The target is a glutathione S-transferase from Sneathiella, and the binder is a nanobody, with each chain numbered sequentially from its first residue.

Target sequence: MSDTILVIGNKRYSSWSLRGWLAARLSGLDFTEVLVPLYRADTPERLKEVNPKAPPKVPSLLIGDNAIWDTLAICEYLAERFPEAKLWPEDTFTRAHARSVVAEMHSSFAALRDHIPMDLSKHLAYEAQPADVAADIARICEIWRQCRADYSAAGPYLFGQISVADVFFAPVLVRFHSRSIPLDDVCQAYFDTLWALLEFVDWRSAAEKEEWVITDYGPK

Starting binder sequence, the first baseline: QVQLQQSGGGLVQAGGSLRLSCAASGRTPVNIVVGWFRQAPGKEREFVGGISVYFGFTTYADSVRGRFTISRDDAKATVYLQMNSLKPEDTAVYYCATGSFDDGAVTPSEYKIWGQGTQVTVSS

Folding the sequences together gives this model.
Amino acid sequence: MSDTILVIGNKRYSSWSLRGWLAARLSGLDFTEVLVPLYRADTPERLKEVNPKAPPKVPSLLIGDNAIWDTLAICEYLAERFPEAKLWPEDTFTRAHARSVVAEMHSSFAALRDHIPMDLSKHLAYEAQPADVAADIARICEIWRQCRADYSAAGPYLFGQISVADVFFAPVLVRFHSRSIPLDDVCQAYFDTLWALLEFVDWRSAAEKEEWVITDYGPK
Amino acid sequence: QVQLQQSGGGLVQAGGSLRLSCAASGRTPVNIVVGWFRQAPGKEREFVGGISVYFGFTTYADSVRGRFTISRDDAKATVYLQMNSLKPEDTAVYYCATGSFDDGAVTPSEYKIWGQGTQVTVSS
Repeated sequence: MSDTILVIGNKRYSSWSLRGWLAARLSGLDFTEVLVPLYRADTPERLKEVNPKAPPKVPSLLIGDNAIWDTLAICEYLAERFPEAKLWPEDTFTRAHARSVVAEMHSSFAALRDHIPMDLSKHLAYEAQPADVAADIARICEIWRQCRADYSAAGPYLFGQISVADVFFAPVLVRFHSRSIPLDDVCQAYFDTLWALLEFVDWRSAAEKEEWVITDYGPK
Repeated sequence: QVQLQQSGGGLVQAGGSLRLSCAASGRTPVNIVVGWFRQAPGKEREFVGGISVYFGFTTYADSVRGRFTISRDDAKATVYLQMNSLKPEDTAVYYCATGSFDDGAVTPSEYKIWGQGTQVTVSS
């Protein structure tokens, strides 16, 4: 019976909804999901009905008459509200590094985002990617290798313990999985660790049960 | 950079049909939407319908629902607007446009690239 609502889009397709949802789950927040189908002409009106105090975007966190939008803002609210969840690393410079990586994932990789969608219904054979997409993939893998080299003693997630940095890369795992992107041993180990996160397994299981799937369109 | 080339259109009697084409050149992002718009003389441009190209969702304005159909041909990178049961009030310049969605941004203001426009005239 939570008056706290997380407004999300299609679980198969919405990368930002996955990020907000994982952060909320990892924080221990008690919330109700409200799902709005994306990519339709009436999606903005549906979002205004559910979330009148915020832009028509997902995810949005609704608490009473308050709305928090933008996934980074939701993550910072949750980290402040639930400090025991340790959503950011405790060490000052590790936390600063994690915020830098998250900010880069938040604002960059347009070629990857534009070319390889988040689509949990796909697991296609690998094909060579355009140079700009390949460069985005290479930069992401470089971030993963460096963080694993620097923080492996603290645990198996990107900065050791699970954090917002892993939350931000979870949709990238879906993009990579959907096209069977080859990974070296270090990146594959990180991929496997995050892919097995119980909350991420829950999301993927729920996505399989969605009643609407785009099966006649999409890359061949 | 995506460019849009429109074709089709012309003069048709009420009850007739036309098909408009919107062909894209260049690499299209997977999150692209193609929208159809029309503008009658002295009126504001209005949304007719659209398709999320990767996801295949179509949406239609109430005024054209059941009469107009949007489809695509991936091999030709072309989106079509099939207009059936045309009425004189469908007379307008028709535009196709593209925009993109971030996962949470679904507003028409994201239509940045427009075709040149195609006149459709429906005589009574």

Every structure and every outcome below is computed: predicted interfaces, not measured affinities, decide which variants count as better or worse.

With T59G and G104D together, this binder is predicted to grip the target about as well as the baseline does, so the baseline stays as it is. Position 59 is in CDR2, where the T59 side chain hydrogen-bonds to the backbone of the target's A41 and rests against that residue. G59 has no side chain to do either, and only comes near the target's Y217. In CDR3, D104 gains a hydrogen bond to the target's S14 and a contact with L38, where G104 merely sat near P56 and K57. The binder also shifts in its modelled pose. Perhaps the polar contact lost at one position is offset by the one gained at the other, but the pair can't be separated here.

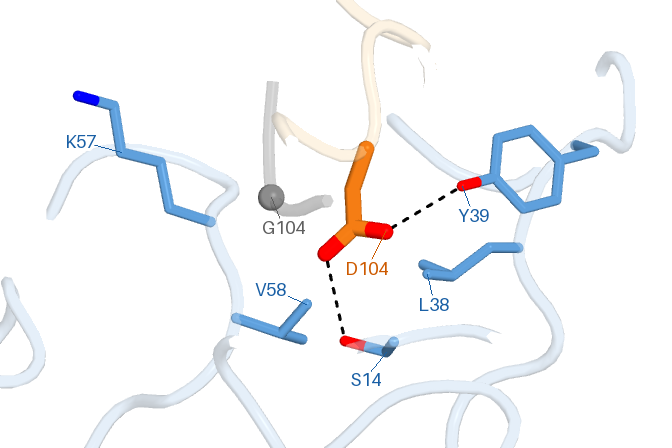
Close-up of G104D, with the old side chain in gray, the new one in orange and target residues including S14, L38 and K57 in blue. Here and below, any dashes link polar atoms that lie close in one sampled model; the description keeps to bonds found in a majority of the models.

Next comes F57Y, also in CDR2; its predicted affinity decreases relative to the baseline, which is kept. F57 lies against the target's Y39 and R40. Y57 keeps R40 and picks up I214, but loses Y39. Elsewhere, D102 loses its hydrogen bond to the target's W16, and D103 loses contacts with S14 and the backbone of S15. The mutation adds only a hydroxyl, so a likely reading is that this spot prefers a purely apolar ring.

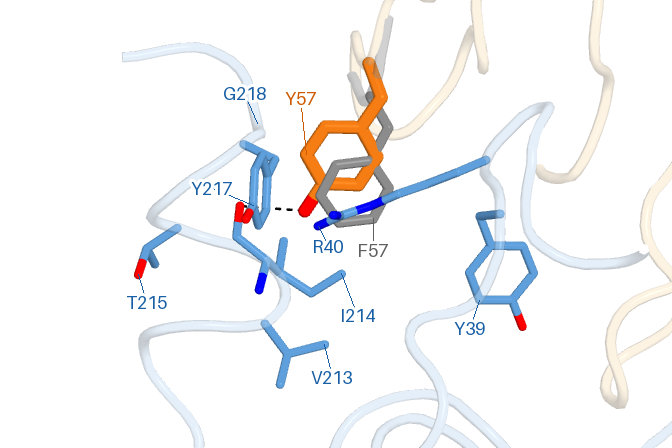
Close-up of F57Y beside the target's Y39, R40 and I214.

The D102V variant of this binder is predicted to bind the target less tightly than the baseline, so it is set aside. D102 is in CDR3, where it hydrogen-bonds to the target's W16 and rests against it. V102 only comes near W16. The pose shifts, and N31 in CDR1 gains contacts with the target's D114 and P117, but F47, F57 and D103 lose contacts with A41, R40 and S14 respectively. Valine's side chain can't form hydrogen bonds, which probably accounts for part of the loss.

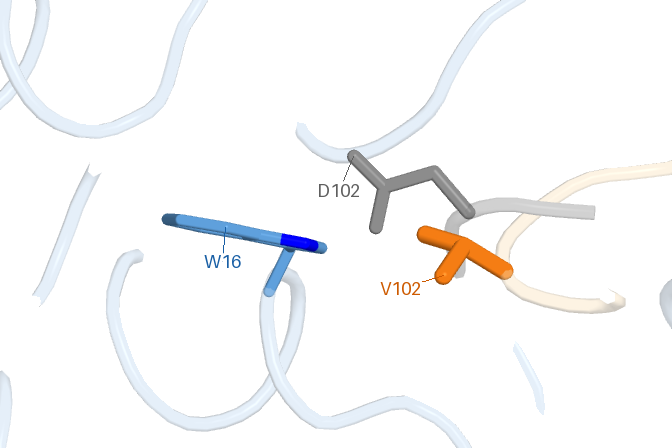
Close-up of D102V beside the target's W16.

With T107L, this binder is predicted to grip the target better, and the mutation is carried forward into a new baseline. Position 107 is in CDR3, near the target's P44 and P56. T107 makes little use of them, while L107 settles against both. The pose shifts as well: R27 gains a hydrogen bond to the target's H115, and N31 gains two, to the backbones of R113 and D114. Some CDR2 contacts with Y39, R40 and A41 are lost. A larger, fully apolar side chain plausibly suits a pair of prolines better than a small polar one.

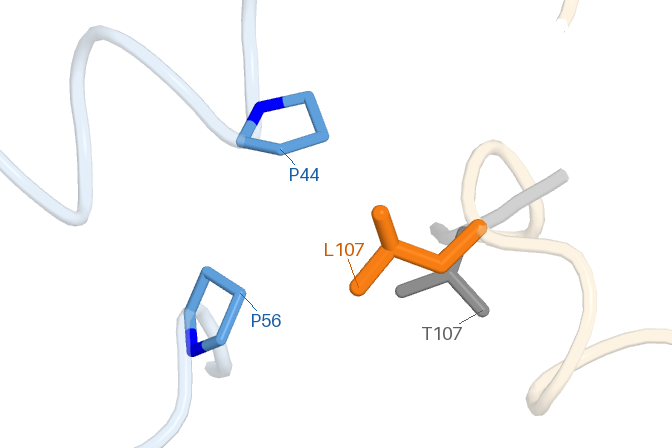
Close-up of T107L beside the target's P44 and P56.

The next variant joins T59I to F101Y; its affinity is predicted to decrease relative to the new baseline, which stays. In this baseline T59 touches the target's Y39 and R40 and hydrogen-bonds to the backbone of A41. I59 has no lasting contact with the target. In CDR3, F101 sits against Y13 and Y39, and Y101 keeps only Y39. The pose shifts, and new contacts such as a hydrogen bond from S100 to the target's D114 don't make up the difference. Isoleucine can't replace threonine's hydrogen bond, though the share of each mutation is unknown.

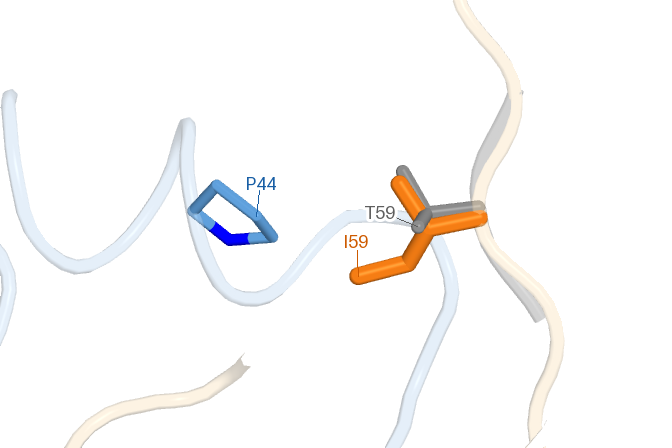
Close-up of T59I near the target's P44, with the old binder laid onto the new pose.

The variant with V30L and L107I is predicted to bind the target less tightly than the baseline, which again stays. V30, in CDR1, shares a backbone hydrogen bond with the target's D114 and lies against H115 and P117. L30 keeps the first two but loses P117. I107 keeps P44 but loses P56. All four side chains are apolar, so size and shape are the likelier issue, without showing which mutation matters more.

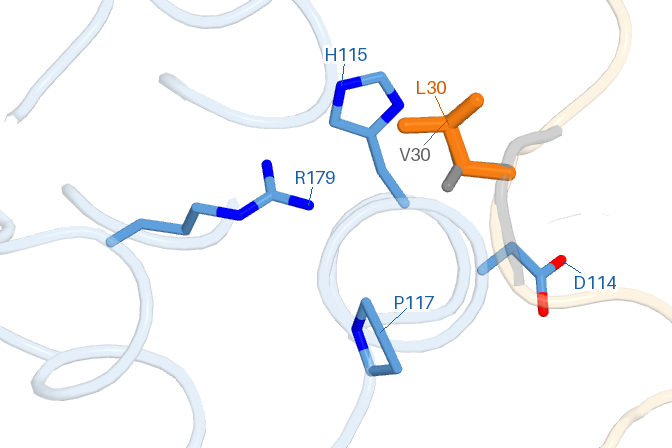
Close-up of V30L beside the target's D114, H115 and P117.

With F101V, this binder is predicted to grip the target worse than the baseline, so F101 is retained. V101 still touches the target's Y39, and its backbone now hydrogen-bonds there, but the contact with Y13 is gone. The pose shifts: D102 gains a salt bridge with the target's R113, while T59 loses its hydrogen bond to the backbone of A41. Valine is smaller than phenylalanine and has no aromatic ring, which probably leaves it a poorer partner for two tyrosines.

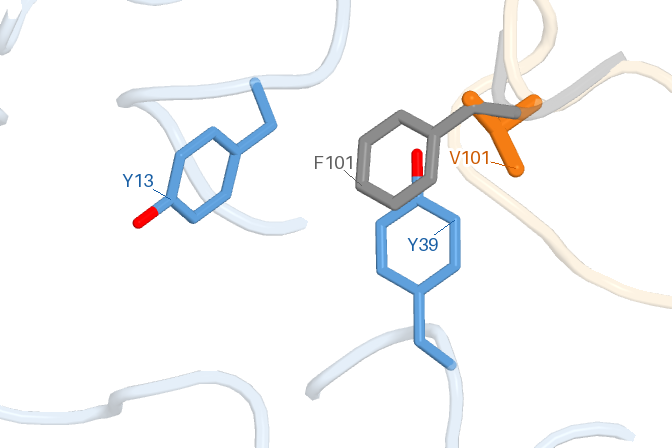
Close-up of F101V beside the target's Y13 and Y39.

Now P29R is paired with F101Y; predicted affinity decreases greatly relative to the baseline, which is unchanged. In CDR1, P29 rests on the target's D114. R29 does too, and adds a salt bridge with D132. Y101, however, has no lasting contact, where F101 touched both Y13 and Y39. The pose shifts, and R27 loses its hydrogen bond to the target's H115 and its contact with P130. The lost aromatic contact may outweigh the new charge pair, but the two mutations can't be told apart.

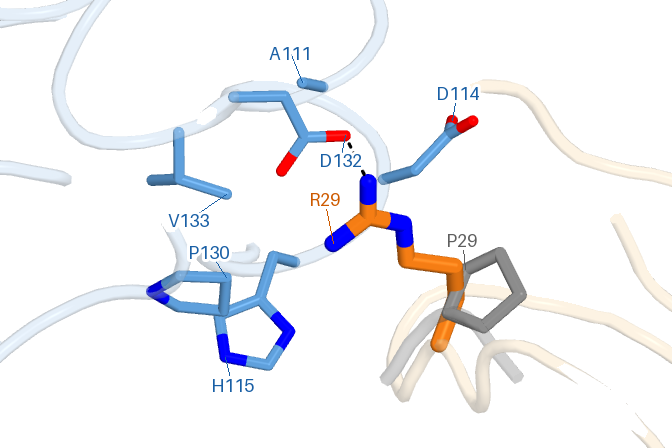
Close-up of P29R beside the target's D114, P130 and D132.

The variant carrying Y54W and F55A is predicted to bind the target far less tightly than the baseline, which stands. Both positions are in CDR2. Y54 lies against the target's P117 and D119; W54 keeps D119 and reaches Y13, but leaves P117. F55 touches Y13, P117 and D119, and A55 keeps only Y13. E110 does gain a salt bridge with the target's K57. Alanine is probably too small to cover what phenylalanine covered, though tryptophan may share the blame.

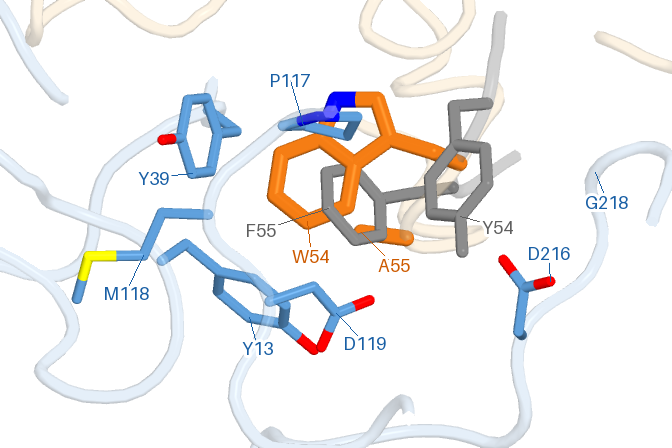
Close-up of Y54W and F55A beside the target's Y13, P117, M118 and D119.

With Y54F alone, this binder is predicted to grip the target worse than the baseline, so Y54 remains. F54 stays against the target's P117 but loses D119. The mutation removes just one hydroxyl, so that polar group probably helps beside the acidic D119.

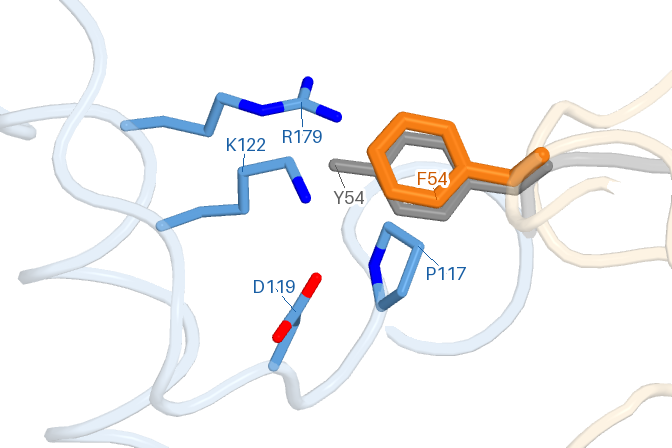
Close-up of Y54F beside the target's P117, D119 and K122.

The next variant combines V34I in CDR1 with F55Y in CDR2; its affinity is predicted to increase relative to the baseline, and both mutations are carried forward. V34 has no lasting contact with the target, and I34 only comes near Y39. Y55 keeps Y13 and D119, gives up P117, and gains a side-chain hydrogen bond to the backbone of the target's M118. Elsewhere, A105 now touches Y39, and E110 forms a salt bridge with K57. Tyrosine keeps the aromatic ring and adds a polar group, a plausible source of the gain, but V34I was never tried apart from it.

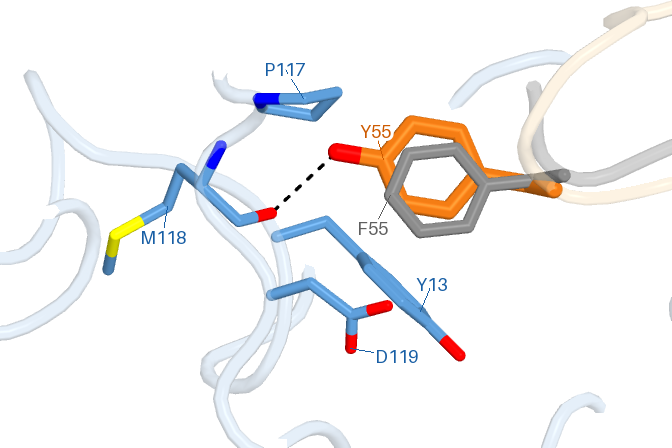
Close-up of F55Y beside the target's Y13, P117, M118 and D119.

The A105R variant of this binder is predicted to bind the target far less tightly than the new baseline, which is kept. A105, in CDR3, is a small residue resting on the target's Y39. R105 instead ends up close to K57, another positive charge. The pose shifts: V33 and I51 lose contacts with Y39, and F47 loses A41, while D102 and D103 gain hydrogen bonds to W16 and S15. Repulsion between like charges, along with arginine's bulk, is the likely problem.

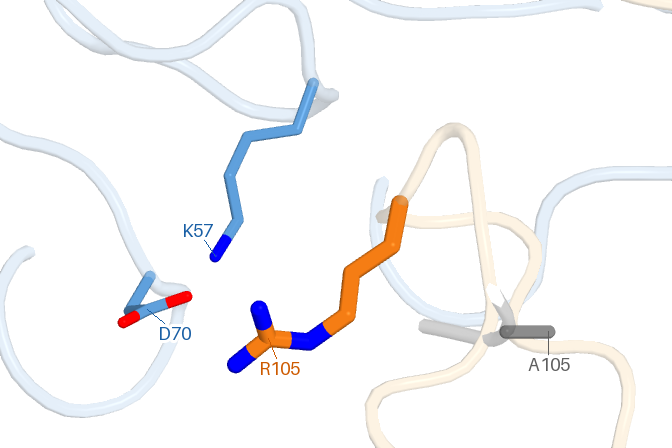
Close-up of A105R near the target's K57 and D70, with the old binder laid onto the new pose.

With Y54W and L107R, this binder is predicted to grip the target much worse than the baseline, which holds. W54 keeps P117 and the hydrogen bond to the target's D119, and adds contacts with K122 and L124. R107 touches both P44 and P56, where L107 now touches only P44. These local contacts don't explain the drop. Away from them, A105 loses Y39 and E110 loses its salt bridge with K57. A charged side chain may simply suit the prolines less than leucine does, but the pair leaves this open.

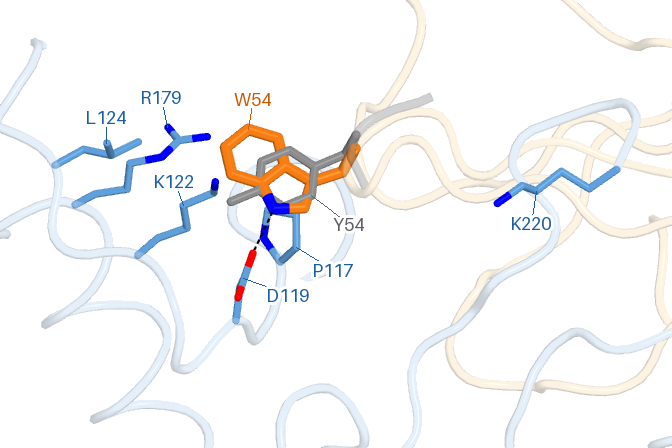
Close-up of Y54W beside the target's P117, D119, K122 and L124.

V30S and Y54D come together next; predicted affinity decreases greatly relative to the baseline, which remains. S30 keeps the backbone hydrogen bond with the target's D114 and adds one from its side chain to the backbone of H115, but no longer lies against H115 and P117. D54 abandons P117 and D119 for a salt bridge with R179. The pose shifts, and Y55 trades its hydrogen bond to M118's backbone for one to D119. An acidic residue is probably ill suited to a place beside the target's own D119, though V30S may contribute too.

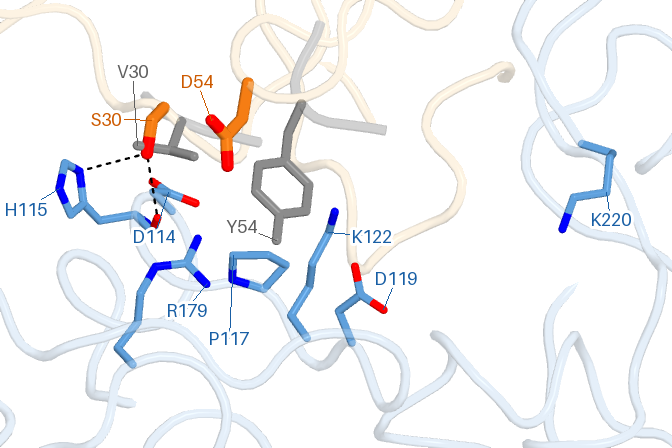
Close-up of V30S and Y54D beside the target's H115, P117, D119 and R179.

The Y54P variant is predicted to bind the target far less tightly than the baseline, so Y54 stays. P54 still touches the target's P117, but both the contact and the hydrogen bond with D119 are gone. V30 also loses P117, and I51 and A105 lose contacts with Y39. Proline offers neither an aromatic ring nor a polar group here, which fits the result.

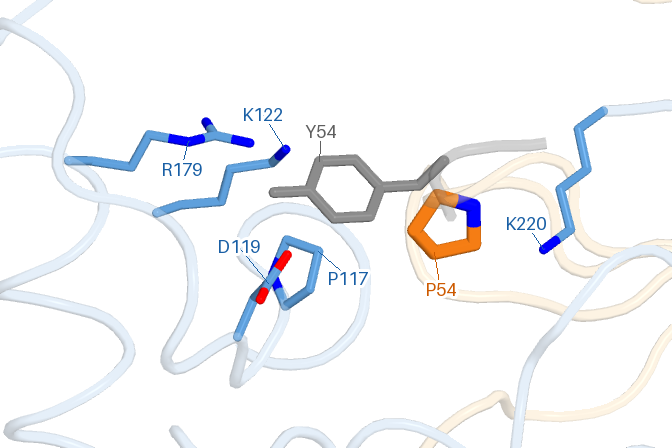
Close-up of Y54P beside the target's P117, D119 and K122.

With Y54F and D103N, this binder is predicted to grip the target much worse than the baseline, which is kept. F54 still rests on P117 and D119 but lacks the hydrogen bond to D119. In CDR3, D103 sits near the target's K57, whereas N103 sits near W16 and L38. F57 and A105 lose contact with Y39, and the salt bridge between E110 and K57 disappears. Losing a hydroxyl at one position and a negative charge at the other may both hurt; their shares are unknown.

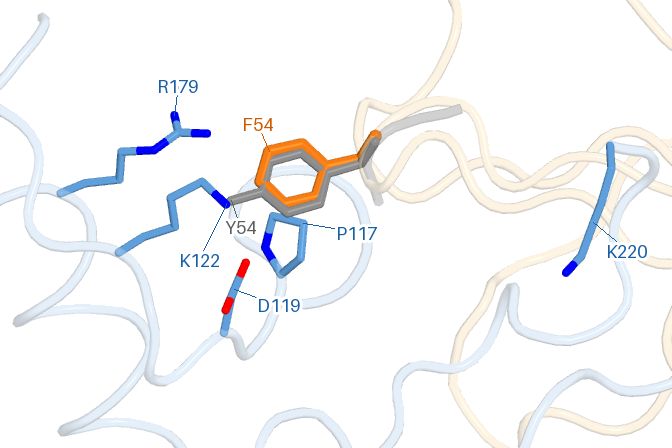
Close-up of Y54F, from the variant that also carries D103N, beside the target's P117, D119 and K122.

For D102G, predicted affinity decreases greatly relative to the baseline, which is unchanged. In this baseline D102 forms a salt bridge with the target's R175. G102 has no side chain to do so, and only its backbone hydrogen-bonds, to Y39. A105 also loses its contact with Y39. Losing the charge pair is the likeliest cause.

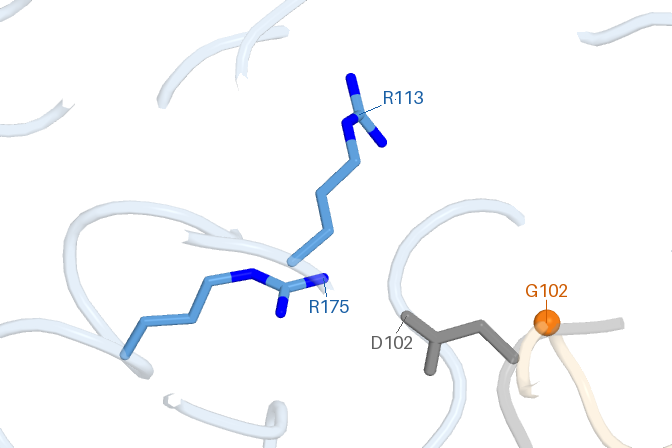
Close-up of D102G beside the target's R113 and R175.

The best design overall is therefore the starting binder with T107L, V34I and F55Y, predicted to bind far more tightly than the start, with a confidently modelled interface.

Final binder sequence: QVQLQQSGGGLVQAGGSLRLSCAASGRTPVNIVIGWFRQAPGKEREFVGGISVYYGFTTYADSVRGRFTISRDDAKATVYLQMNSLKPEDTAVYYCATGSFDDGAVLPSEYKIWGQGTQVTVSS

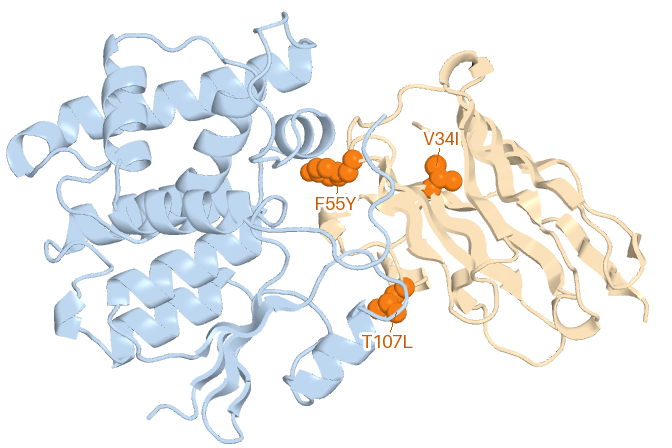
The whole final complex, with the target in pale blue, the binder in pale orange and the side chains that differ from the start as orange spheres.

What does this target want from a binder? Around its Y13 and Y39, the predictions favor apolar aromatic rings at F57 and F101. F57Y and F101V each do worse alone, and F101Y does worse in both pairings. A105 should stay small and uncharged, since arginine there lands near K57.

Beside P117 and D119, they favor tyrosine at 54, a ring with a polar group. Phenylalanine and proline each fall short alone, and tryptophan and aspartate do so in combinations. At 55, tyrosine looks promising and alanine poor, though neither was tested alone.

Against P44 and P56, leucine at 107 is favored over threonine; isoleucine and arginine appear only in weaker pairs. At 102, an acidic residue is favored: its partner changes from W16 to R175 between baselines, yet both replacements do worse.

Other lessons are softer. V30 is best left alone, as both variants that change it do worse, each with a second mutation. T59 offers a useful hydrogen bond to A41's backbone, but T59G costs nothing overall when paired with G104D. R27 and E110, facing the target's D132 and K57, look helpful in the model but were never mutated. Above all, avoid placing a positive charge near K57 or a negative one near D119, and don't assume that a new salt bridge or hydrogen bond will repay the loss of a well-placed ring.